The target is the NADPH-dependent FMN reductase-like domain-containing protein.

Target sequence: MPPLTIVAISGSLRRTSHNTGLLRALQALTPPGVTLDLYDGLRALPPFDQDHEREHVPAPVADLRRRVRAADGIVIATPEYNSAIPGVLMNALDWLSRPVEDSSLRGRPVAILGASPSQFGTARAQVVLRQVLHRIQAPVVAQPEIMLFRSHERFDSAGTLGHDEVTEGLLRELLAGLTRLIRATPRAAAAAPA

Starting minibinder: MSKKLREVREEAIKIAKALTEYAKKNGMSPQQGLEWFFENFGMKMPPKLYTIAATEYLKAVRQ

All structures and binding outcomes here are computed predictions, with no experiment behind them.

The first variant, p.Thr51Ala in binder helix 3, has lower predicted affinity than the starting design, which remains the baseline. Alanine removes the hydroxyl and a methyl group, but neither design is placed reliably on the target, so contacts cannot explain the drop.

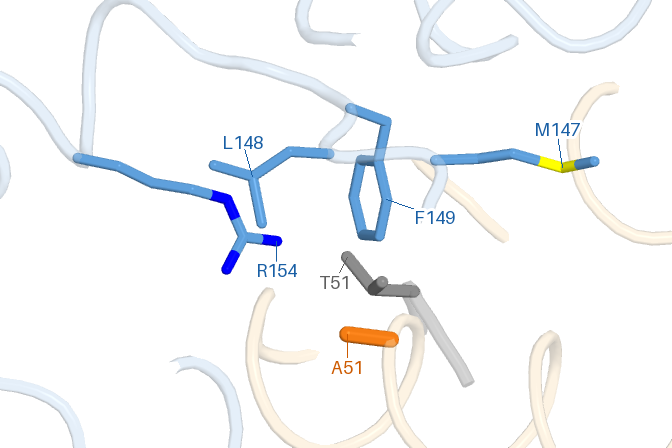
Binder mutation p.Thr51Ala, with the old side chain gray, the new one orange, and target Met147, Leu148, Phe149 and Arg154 blue. Here and below, any dashes link polar atoms that lie close in one sampled model; some don't hold up in repeat predictions, and the text doesn't count them.

With p.Thr51Val, predicted affinity is also lower. Valine keeps threonine's branched shape while trading its hydroxyl for a methyl. The binding mode is still uncertain, so no particular lost interaction can be blamed.

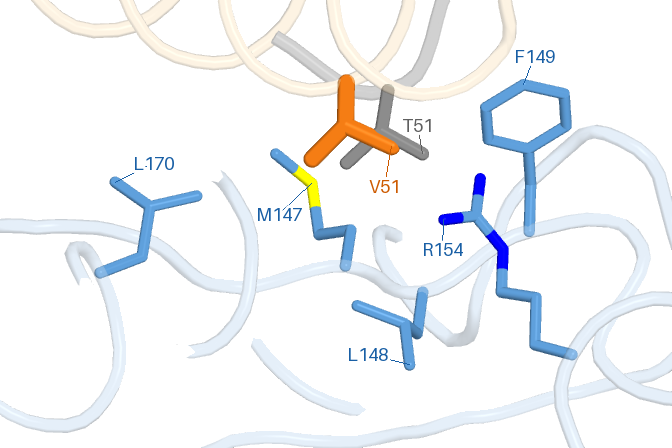
The p.Thr51Val site with target Met147, Phe149, Arg154 and Leu170.

One turn along the same helix, p.Ala54Lys lowers predicted affinity. A small side chain becomes long and positively charged, but there is no trustworthy model of the complex to show what it meets.

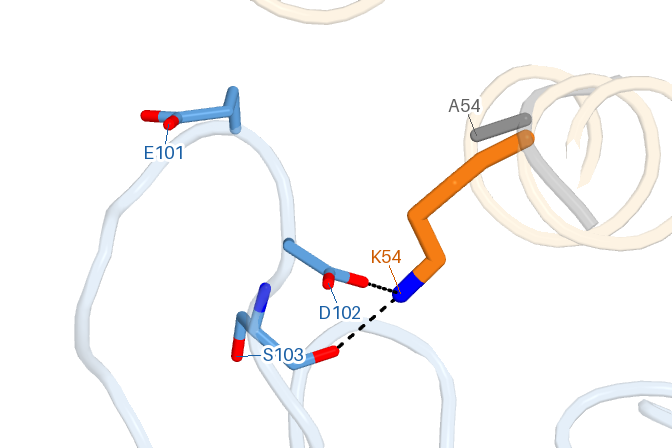
Mutation p.Ala54Lys, with the old binder overlaid on the new pose, near target Glu101, Asp102 and Ser103.

Predicted affinity for p.Thr51Trp is lower than for the starting design. This puts a bulky indole into helix 3, and again the binder's placement is too uncertain to interpret.

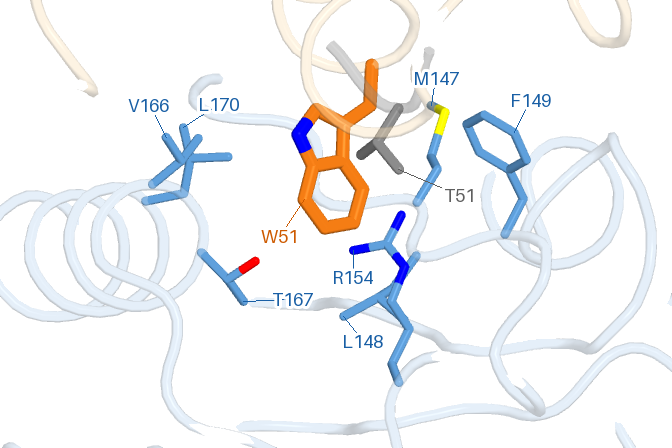
A view of p.Thr51Trp with target Met147, Phe149, Val166 and Leu170.

Next door, p.Tyr50Leu gives far higher predicted affinity and becomes the baseline. The binder now adopts a well-defined position, with its Leu50 against target Phe149. A compact aliphatic side chain plausibly fits beside that ring better than the longer, hydroxyl-tipped tyrosine, though there are no reliable tyrosine contacts to compare.

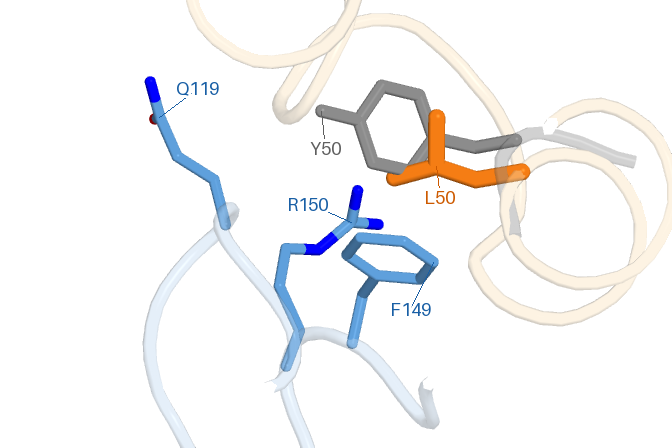
Mutation p.Tyr50Leu alongside target Gln119, Phe149 and Arg150.

In helix 2, p.Phe38Trp has lower predicted affinity than this new baseline. Binder Phe38 contacts target Gln119, Phe120, Ala123, Met147 and Phe149, and has a backbone hydrogen bond with Gln119. Tryptophan loses that bond along with the Ala123 and Met147 contacts, suggesting that the larger ring cannot settle as well into this mostly hydrophobic patch.

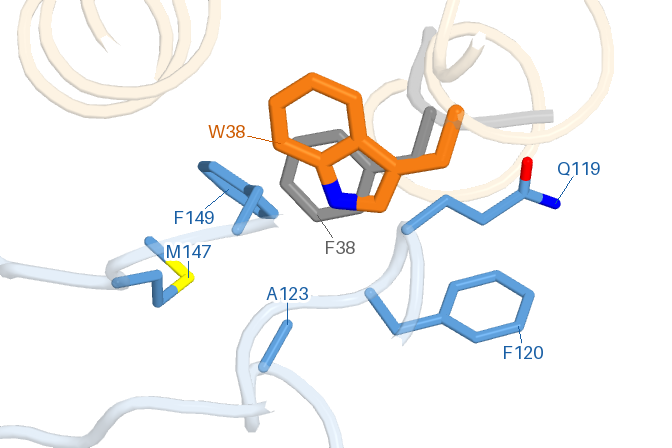
The p.Phe38Trp site among target Gln119, Phe120, Ala123, Met147 and Phe149.

At the start of helix 3, p.Pro47Arg lowers predicted affinity. Proline rests against target Arg150, Glu153 and Arg154. Arginine reaches target Phe149 and forms a salt bridge with Glu153, but brings its positive charge close to Arg154. Elsewhere, binder Glu35 loses its salt bridge to target Arg124, and contact with target Val166 passes from binder Leu5 and Val8 to Lys48 and Thr51. Repulsion and this rearrangement may outweigh the new ion pair.

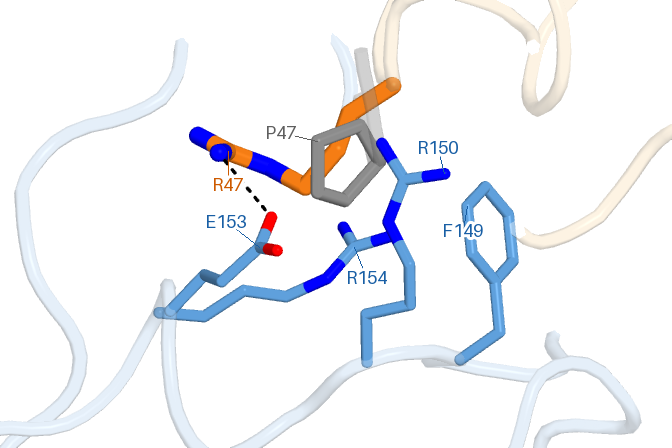
Mutation p.Pro47Arg with target Phe149, Arg150, Glu153 and Arg154.

Tried again with Leu50 present, p.Thr51Trp gives far lower predicted affinity. In this baseline, binder Thr51 hydrogen-bonds to the backbone of target Met147 and lies against Phe149. With tryptophan, the binder no longer docks convincingly. The indole is probably too large for a position so close to the target's strand.

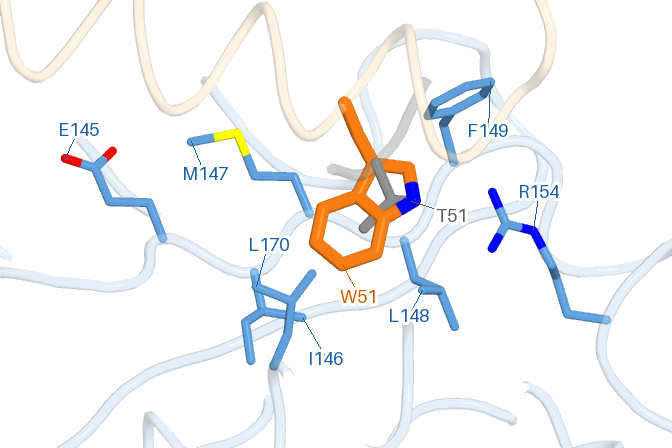
Mutation p.Thr51Trp beside target Ile146, Met147, Leu148 and Phe149.

The variant p.Thr51Gln leaves predicted affinity about the same, so the baseline keeps threonine. Glutamine preserves the bond to target Met147 and the Phe149 contact, reaches Val166 and Leu170, and hydrogen-bonds to Arg154. Binder Lys48 and Leu58 gain contacts with target Val166 and Met147, respectively, but binder Leu5 and Val8 leave Val166, and binder Pro47 leaves Arg154. The gains and losses seem to cancel, with either polar side chain able to satisfy the target backbone.

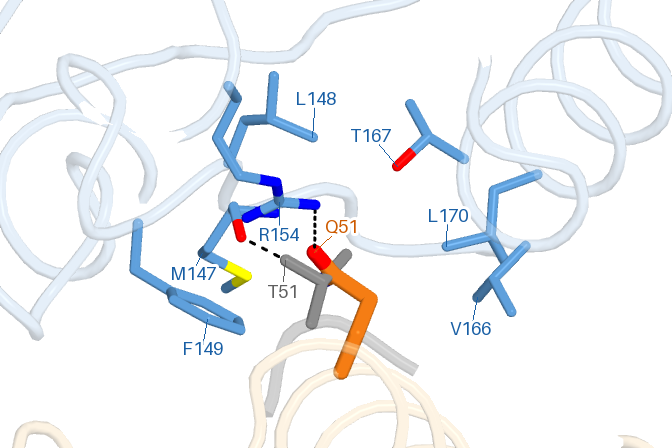
A view of p.Thr51Gln with target Met147, Phe149, Arg154, Val166 and Leu170.

For the double mutation p.Gln31His/p.Leu58Arg, predicted affinity is much lower. In the baseline, binder Gln31 in helix 2 touches target Val127, and binder Leu58 in helix 3 touches target Glu145. Arginine near a glutamate looks attractive on paper, yet the variant has no dependable binding mode. Either mutation, or both, could be responsible.

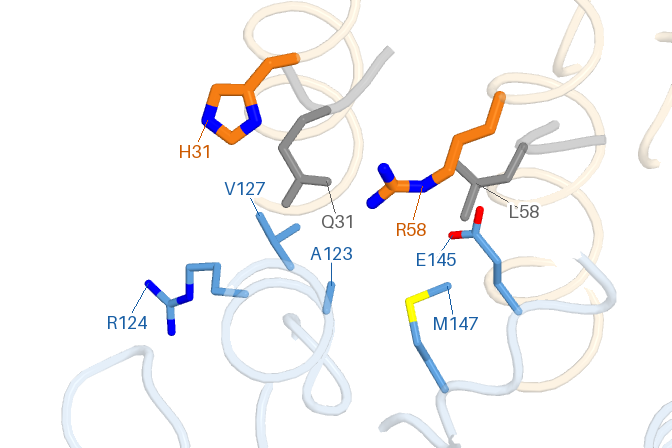
The p.Gln31His/p.Leu58Arg sites with target Arg124, Val127, Glu145 and Met147.

At the binder's N-terminus, p.Met1Glu makes little difference to predicted affinity and is not kept. Methionine has no consistent partner, and glutamate only grazes target Glu165, which fits a loose end contributing little.

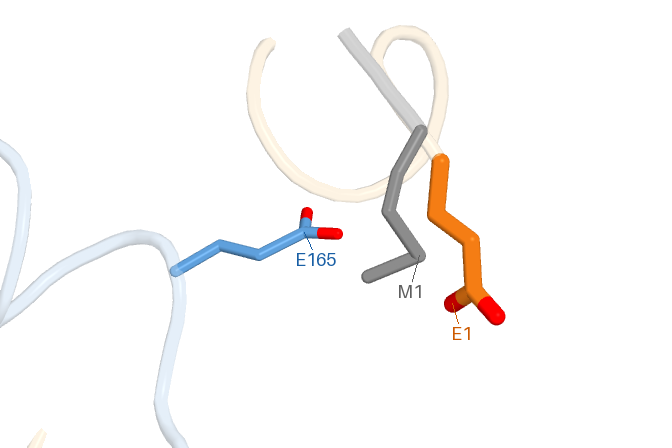
Mutation p.Met1Glu near target Glu165.

Back in helix 2, p.Leu34Met has lower predicted affinity. Leucine sits against target Met147, and methionine keeps that contact while adding Ala123. However, binder Phe38 stops packing against target Gln119. The contacts alone do not settle the cause, though ordering a more flexible side chain may carry a cost.

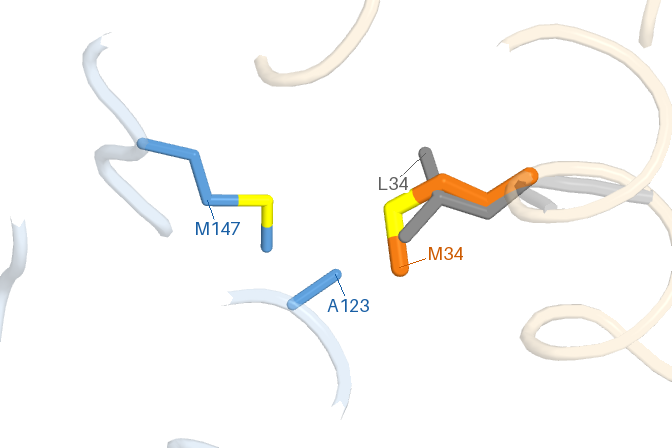
The p.Leu34Met site with target Ala123 and Met147.

Predicted affinity is far lower with p.Lys59Tyr. Binder Lys59, late in helix 3, lies along target Gln143 and forms a salt bridge with Glu173. Tyrosine replaces that flexible, charged chain with a rigid, neutral ring, and the complex becomes poorly defined. Lost charge, added bulk or both may be to blame.

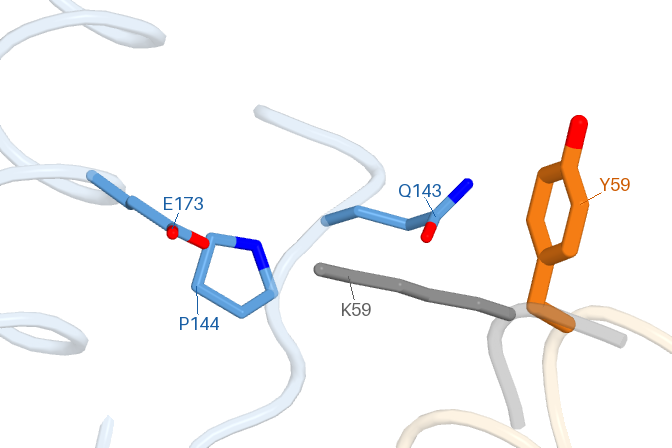
Mutation p.Lys59Tyr beside target Gln143, Pro144 and Glu173.

With p.Arg62Lys, predicted affinity is essentially unchanged, and arginine stays. From the end of helix 3, either residue forms a salt bridge with target Glu145. Lysine gives up arginine's packing there, and binder Phe38 loses its packing against target Gln119, so the charge appears to matter more than the exact shape.

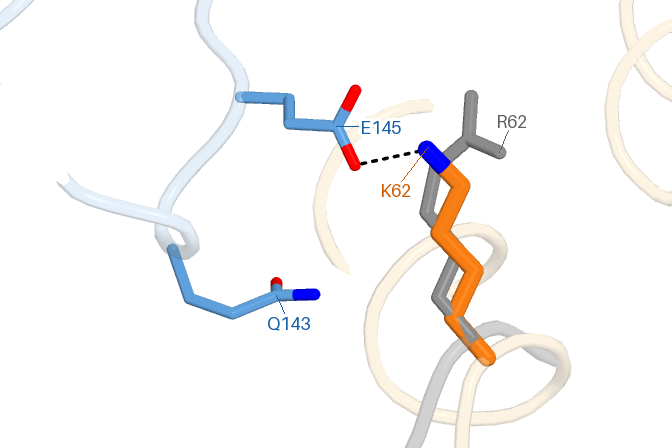
A view of p.Arg62Lys with target Gln143 and Glu145.

The pair p.Leu5Phe/p.Ile52Val gives far higher predicted affinity, and both mutations join Leu50 in the baseline. In helix 1, Leu5 touches target Glu165 and Val166, whereas Phe5 spreads along the target helix over Val166, Gly169, Leu170 and Glu173. Glycine's lack of a side chain may leave room for the flat ring. In helix 3, Ile52 packs against target Val166 and Leu170, which the shorter valine only brushes.

Binder Ser2 and Lys48 also gain contacts with target Glu165 and Val166, respectively. Meanwhile, binder Thr55 loses its hydrogen bond to the target Glu145 backbone, and binder Lys59 loses its salt bridge to target Glu173. The ring is a tempting explanation, but valine may help accommodate it, and neither mutation is tested alone.

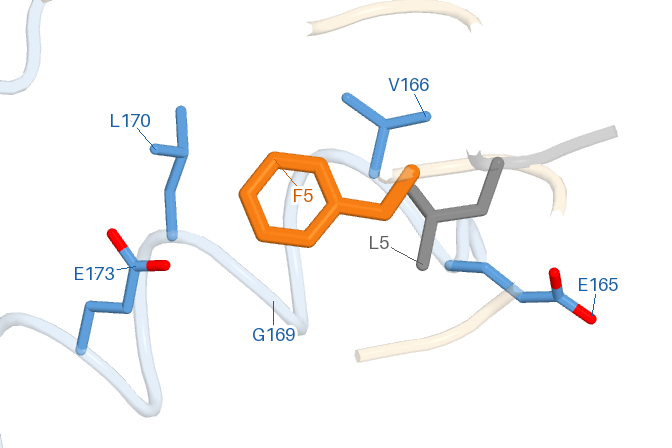
The p.Leu5Phe site with target Glu165, Val166, Gly169, Leu170 and Glu173.

On that baseline, p.Phe5Tyr lowers predicted affinity. Tyrosine contacts target Glu165 and Val166 but gives up Gly169, Leu170 and Glu173, and binder Arg9 loses its salt bridge to Glu173. Binder Ser2 trades packing for a backbone hydrogen bond with target Glu165, binder Phe38 gains one with target Gln119, and binder Pro47 meets target Glu153. These apparently fail to compensate. The added hydroxyl probably fits poorly where the phenyl ring lies, displacing it.

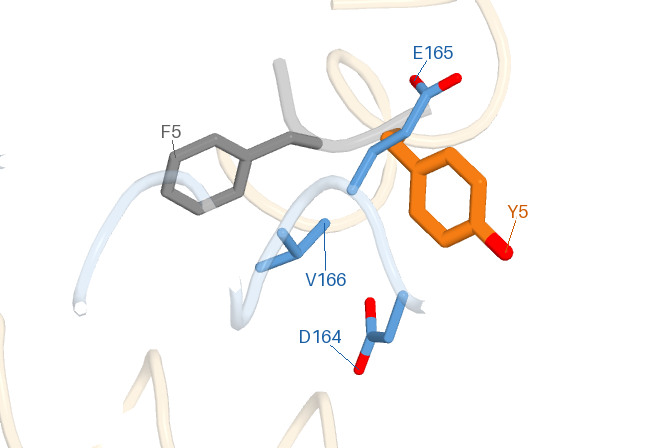
Mutation p.Phe5Tyr, with the old binder overlaid on the new pose, near target Asp164, Glu165 and Val166.

Predicted affinity is higher with p.Phe38Ile, which is carried forward. In the baseline, binder Phe38 contacts target Phe120, Ala123, Met147 and Phe149. Isoleucine keeps both aromatic partners and adds Gln119 while letting go of Ala123 and Met147, and binder Thr51 no longer packs against Phe149. Tryptophan reaches the same target residues with the opposite result, so the list of partners cannot explain the gain. A smaller hydrophobic side chain may simply fit with less strain.

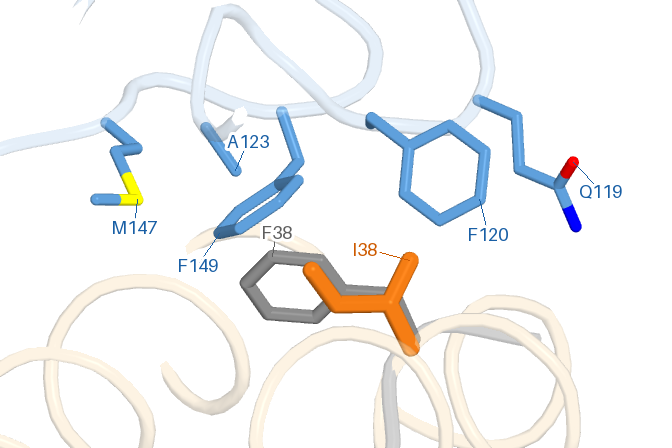
The p.Phe38Ile site among target Gln119, Phe120, Ala123, Met147 and Phe149.

The best design of the series is p.Leu5Phe/p.Phe38Ile/p.Tyr50Leu/p.Ile52Val, with a confidently modelled interface and far higher predicted affinity than the start.

Its sequence: MSKKFREVREEAIKIAKALTEYAKKNGMSPQQGLEWFIENFGMKMPPKLLTVAATEYLKAVRQ

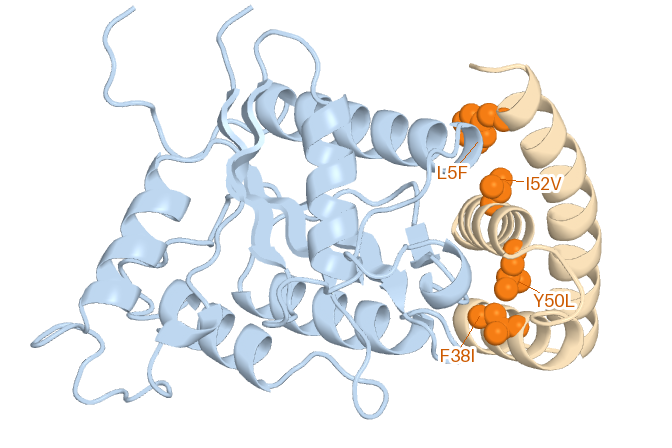
The whole complex, with the target pale blue, the binder pale orange and the side chains that differ from the start as orange spheres.

For this target, the predictions favor moderately sized hydrophobic side chains at the center of the interface. Binder Leu50, Ile38 and Ala54 gather around target Phe149, with Ile38 also meeting target Phe120 and binder Leu34 covering target Met147. Binder position 51 suits a polar residue, threonine or glutamine, that can hydrogen-bond to the Met147 backbone. Against the target helix from Val166 to Glu173, the preferred combination is phenylalanine at binder position 5 with valine at 52.

Around that center, the favored model pairs opposite charges: binder Arg9 with target Glu173, binder Glu35 with target Arg124, binder Lys48 with target Asp164, and binder Arg62 with target Glu145. Of these, only position 62 is varied, and lysine does about as well there. The predictions also favor keeping binder Pro47 and Lys59. They argue against tryptophan at 38 or 51, alanine or valine at 51, tyrosine at 5, 50 or 59, methionine at 34, lysine at 54, histidine at 31 combined with arginine at 58, and arginine at 47, where it approaches target Arg154.